# Substitutions in an antibody Fv against a DnaA domain protein

The target was the chromosomal replication initiator DnaA C-terminal domain-containing protein from Bacteria candidate phyla.

Target sequence: MVSQYYTISVQELKSDSRKKEITLPRQMLMFLAKKYFHWTLEKIGDYFGGKNHASVIYAIENVEKKLKIDDDARHDYQVFSDRLEK

Starting Fv, with VH and VL each numbered sequentially: VH: QVQLVQSGAEVKKPGASVKVSCKASGYNFTDHSIHWVRQAPGQRLEWMGDIYFGDGDIGYNQKFKGRVTITRDTSASTAYMELSSLRSEDTAVYYCARLGSPFDPSWGQGTLVTVSS VL: DIVMTQSPLSLPVTPGEPASISCRSRQSLQFIGEVNLLAWYLQKPGQSPQLLIYKASNRASGVPDRFSGSGSGTDFTLKISRVEAEDVGVYYCFQDLQRQETFGGGTKLEIK

Every structure and binding outcome below came from prediction, and nothing was measured.

## VL F31V + E34D

In CDR-L1, VL F31 lay against target L29, F37, W39 and Y47, and VL E34 against target V10. F31V + E34D was a large predicted loss for binding. The mutant could not be placed reliably on the target. Removing a ring from an aromatic cluster was a plausible cause, although neither substitution was tested alone.

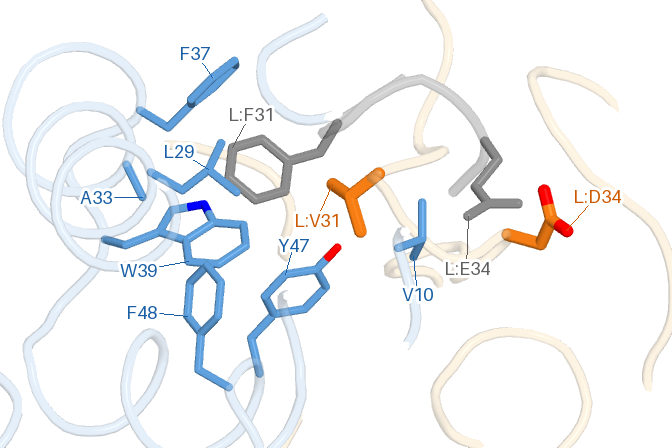
VL F31V + E34D near target V10, F37, W39 and Y47, with old side chains gray, new ones orange and target residues blue. The close-ups each come from a single predicted structure, whose polar contacts are dashed; the text goes by what most predictions agree on, which may be fewer bonds.

## VH D57N + VL V35N

VH D57 in CDR-H2 grazed target K34, while VL V35 in CDR-L1 rested on target Y47. For binding to the target, the pair was predicted to be very harmful. No dependable complex emerged. Losing a charge near lysine or putting a polar amide against the tyrosine ring could have been responsible.

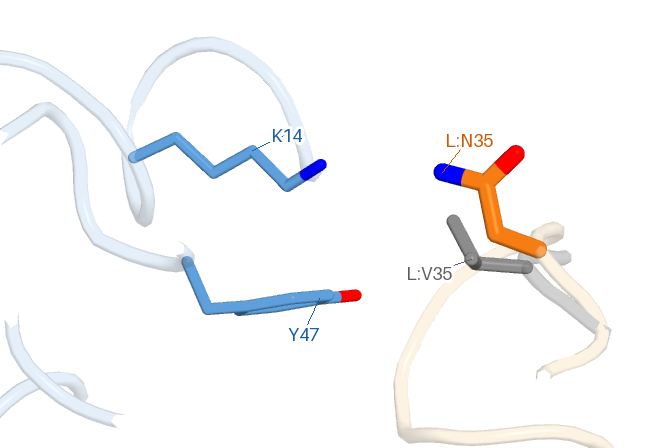
VL V35N, overlaid on the earlier design's pose, with target K14 and Y47.

## VH S33R + D57I

VH S33 in CDR-H1 made a backbone hydrogen bond to target E42, and VH D57 lay just within reach of target K34. Predicted binding by the S33R + D57I mutant trailed far behind that of the running best, still the starting design. Its placement was uncertain. Arginine may have been too bulky, but a cost from D57I could not be excluded.

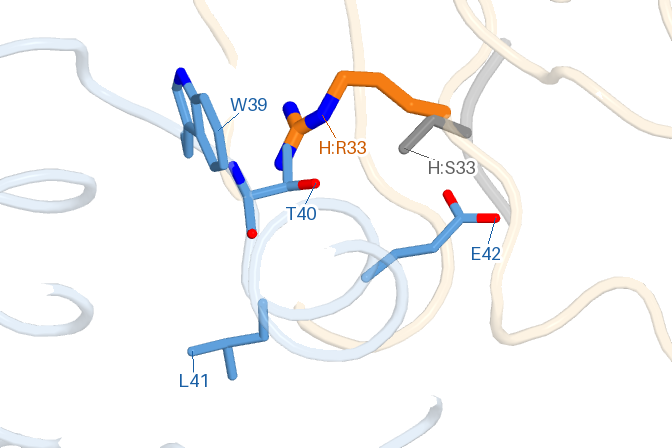
VH S33R, overlaid on the earlier design's pose, with target W39, T40, L41 and E42.

## VH S33D

VH S33, with its backbone bond to target E42, was next changed to aspartate. S33D was a predicted gain for binding and became the running best. Aspartate kept that bond while packing against and hydrogen-bonding to target T40, and VL I32 gained a backbone bond with target M1. These additions apparently outweighed the repulsion expected from the nearby target E42.

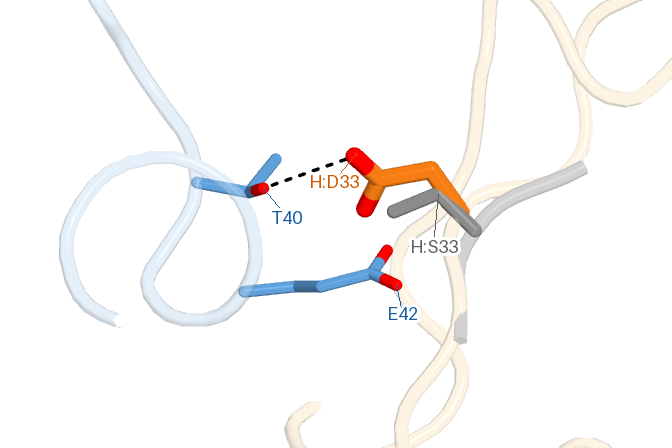
VH S33D with target T40 and E42.

## VL I32L

VL I32 in CDR-L1 touched target L29 and Y47 and shared a backbone bond with target M1. For modelled binding, I32L was harmful, and it was dropped. Leucine retained the packing but lost the bond, a loss that a new salt bridge between VL E34 and target K14 seemingly failed to offset.

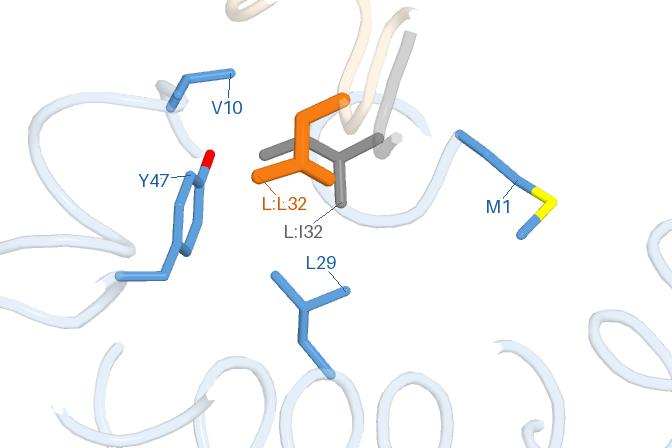
VL I32L with target M1, L29 and Y47.

## VH D31E + H32R

In CDR-H1, VH D31 only brushed target E42 and H53, while VH H32 packed against and hydrogen-bonded to target E42. Predicted binding by this mutant surpassed that of the running best, and both substitutions were kept. VH E31 packed against target H53, and VH R32 formed a salt bridge with target E42. Longer reach and complementary charge may each have helped.

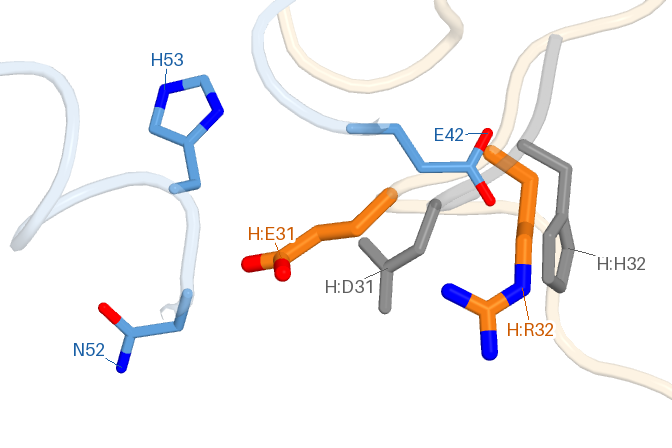
VH D31E + H32R with target E42, N52 and H53.

## VH D33H

VH D33 engaged target T40 and E42 through packing and hydrogen bonds. D33H was a large loss for computed binding. Histidine retained only the packing against target T40, while VH Y52 lost that residue and VL R99 lost a bond to the backbone of target H38. Together with the arginine mutant, this suggested a site suited to short polar side chains.

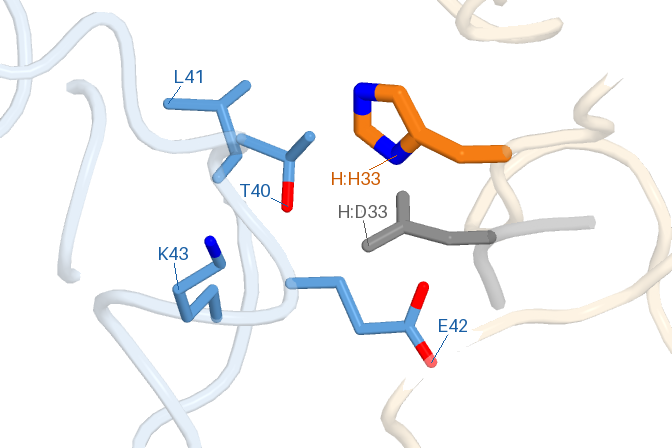
VH D33H with target T40, L41, E42 and K43.

## VH P102R + VL E34L

VH P102 in CDR-H3 had no consistent target contact, whereas VL E34 touched target V10 and hydrogen-bonded to target Y47. For predicted binding, the pair was beneficial, and it was carried forward. VH R102 likewise found no lasting partner, and VL L34 only skimmed target V10, L13, L29 and Y47. VL I32 exchanged target V10 for F80. Leucine may have suited these nonpolar surroundings, but the contacts did not clearly explain the gain.

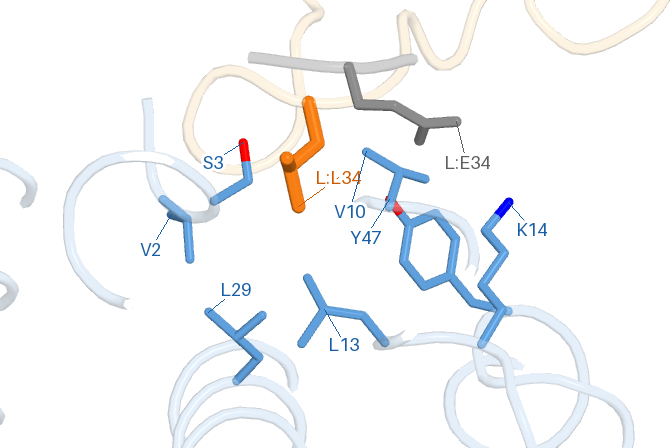
VL E34L with target V10, L13, L29 and Y47.

## VL I32L in the E34L background

VL I32 now lay against target L29, L32 and F80. Modelled binding by the I32L mutant resembled that of the running best, so isoleucine stayed. Leucine made a backbone bond with target V2 and touched target V2, L32, F37 and L84, perhaps an even trade of contacts.

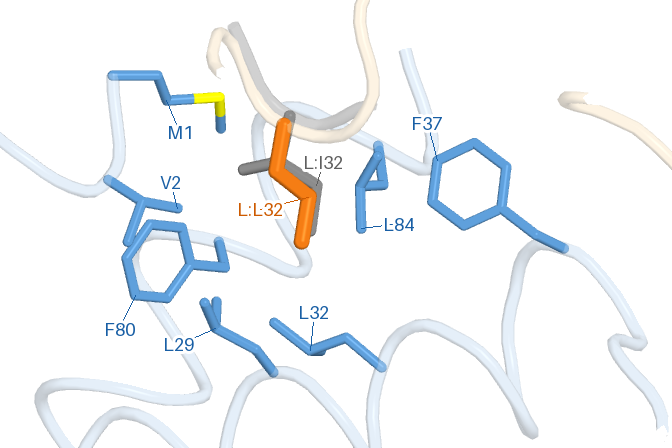
VL I32L with target V2, L29, L32, F37, F80 and L84.

## VL Q98L

VL Q98 in CDR-L3 hydrogen-bonded to the backbone of target Y36 and rested on target F37. Q98L was predicted to be binding-neutral and was not adopted. Leucine preserved the packing without the bond, and VL I32 gained contact with target M1. The bond therefore appeared dispensable.

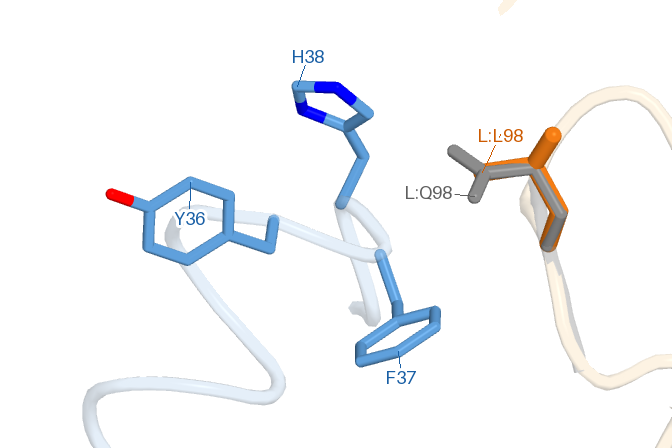
VL Q98L with target Y36, F37 and H38.

## VH Y52L + VL Q98I

VH Y52 in CDR-H2 spanned target T40, L41, E42 and H53, hydrogen-bonding to the last, while VL Q98 contacted target Y36 and F37. For binding to the target, the pair was computed to be harmful. VH L52 reached only target H53, VL I98 kept only target F37, and VH E31 lost a bond to the backbone of target H53. Because VL Q98L had been tolerated, losing the broad tyrosine ring was the likelier cause, though it was not isolated.

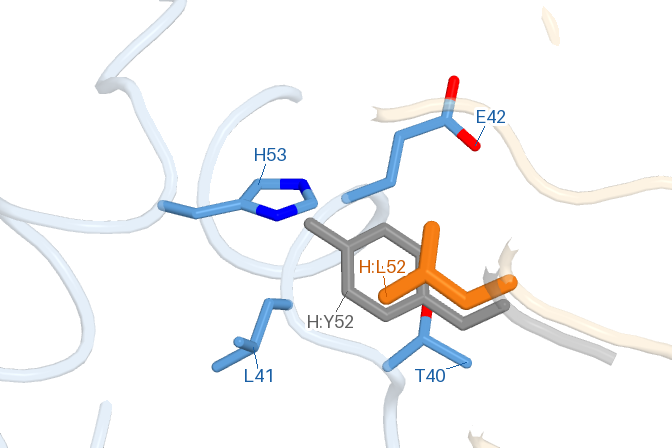
VH Y52L with target T40, L41, E42 and H53.

## VL V35T

VL V35 made a nonpolar contact with target Y47. Predicted binding by the V35T mutant surpassed that of the running best, which it replaced. Threonine kept the packing and added a hydrogen bond to the same tyrosine. Unlike the asparagine tried earlier, it offered polarity within valine's branched shape, which probably explained the benefit.

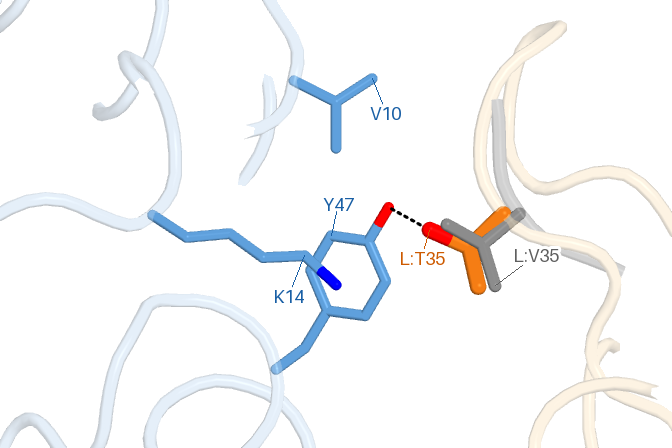
VL V35T with target V10, K14 and Y47.

## VL I32L + L37M

VL I32 touched target M1, V2, L32, F37, F80 and L84, and VL L37, also in CDR-L1, touched target W39 and Y47. I32L + L37M was a predicted gain for binding and was retained. VL L32 exchanged target F80 for L29 and added a backbone bond with target V2, while VL M37 kept both aromatic partners. Flexible methionine may have fitted better, but the effect of I32L had already varied with background, so neither could take sole credit.

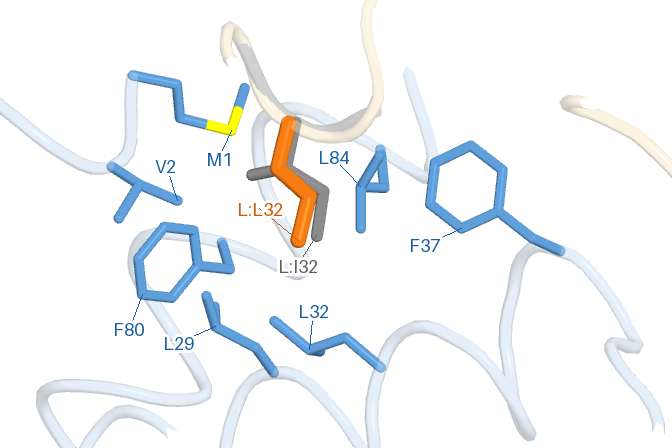
VL I32L with target M1, V2, L29, L32, F37, F80 and L84.

## VH R32N + VL Q98V

By this stage VH R32 scarcely reached target E42, and VL Q98 still contacted target Y36 and F37. For modelled binding, the pair was inconsequential, and it was not kept. VH N32 packed against and hydrogen-bonded to target E42, while VL V98 retained only target F37. Either both positions were tolerant or their effects cancelled.

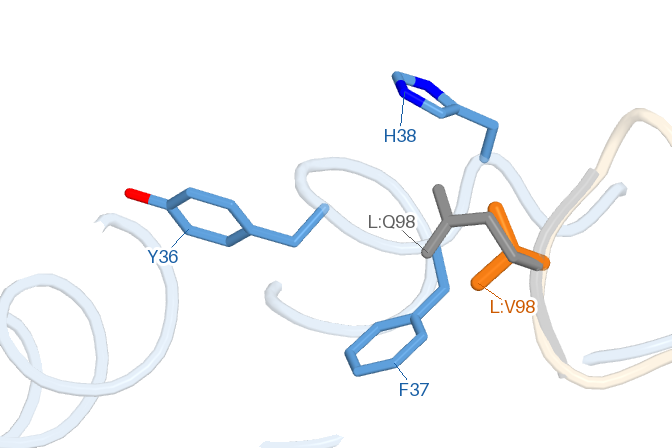
VL Q98V with target Y36, F37 and H38.

## VL M37Y

VL M37 sat against target W39 and Y47. Predicted binding by the M37Y mutant fell far below that of the running best. Tyrosine kept both partners and added target K43, but VL T35 lost its bond and packing with target Y47, and VL F31 traded target F48 for L29. The rigid ring probably displaced its neighbours, at a cost exceeding the value of a new salt bridge between VL K55 and target D46.

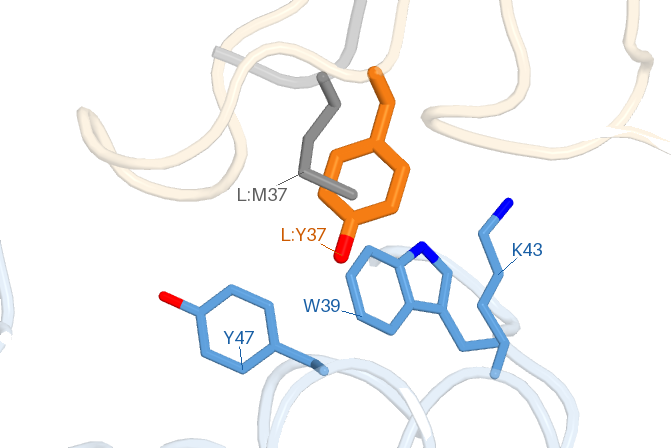
VL M37Y with target W39, K43 and Y47.

## VL F31N + G33I

VL F31 nestled among target A33, F37, W39, Y47 and F48, while VL G33 in the same loop grazed target M1. F31N + G33I was a large predicted loss for binding. No reliable arrangement of the complex was found. As with the VL F31V mutant, losing the aromatic ring was a likely cause, although replacing glycine could also have strained the loop.

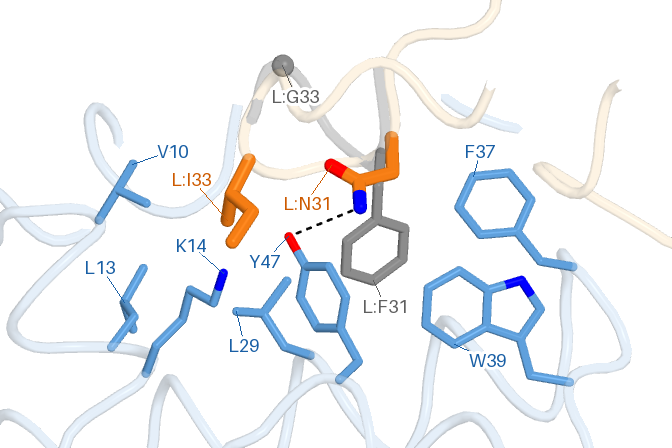
VL F31N + G33I with target L29, F37, W39 and Y47.

## The final design and the target's preferences

The best design carried VH D31E + H32R + S33D + P102R and VL I32L + E34L + V35T + L37M. Its predicted binding far exceeded that of the starting Fv, and its interface was modelled with confidence.

Final sequence: VH: QVQLVQSGAEVKKPGASVKVSCKASGYNFTERDIHWVRQAPGQRLEWMGDIYFGDGDIGYNQKFKGRVTITRDTSASTAYMELSSLRSEDTAVYYCARLGSRFDPSWGQGTLVTVSS VL: DIVMTQSPLSLPVTPGEPASISCRSRQSLQFLGLTNMLAWYLQKPGQSPQLLIYKASNRASGVPDRFSGSGSGTDFTLKISRVEAEDVGVYYCFQDLQRQETFGGGTKLEIK

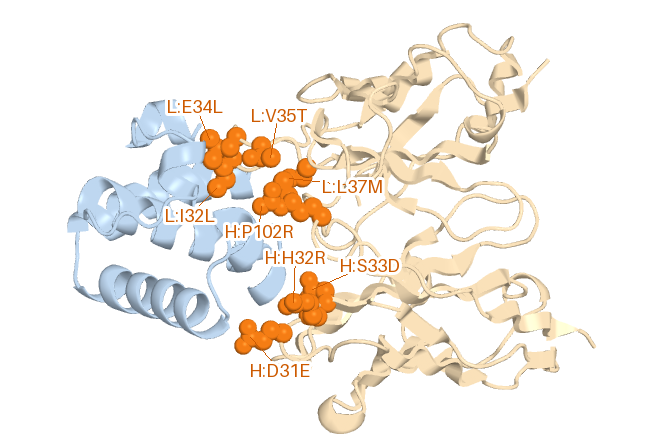
The final complex, with the target pale blue, the Fv pale orange and side chains that differ from the start as orange spheres.

The predictions favored a largely nonpolar CDR-L1 against target F37, W39 and Y47 and their neighbours. This meant phenylalanine at VL 31, aliphatic side chains at VL 32 and 34, threonine at VL 35 to bond with target Y47, and methionine or leucine at VL 37. In CDR-L3, VL 98 appeared tolerant, whereas VL D96, L97 and R99, which held target F37, H38, W39 and K43, were never varied.

Around target T40, E42 and H53, the models favored polar partners: aspartate at VH 33, tyrosine at VH 52, and glutamate at VH 31 alongside a hydrogen-bond donor at VH 32. VH D57 and R98 supplied salt bridges to target K34 and E42, respectively. The predictions argued against bulky residues at VH 33, against tyrosine at VL 37 and, on the evidence of paired substitutions only, against removing the rings at VL 31 and VH 52 or the charge at VH 57.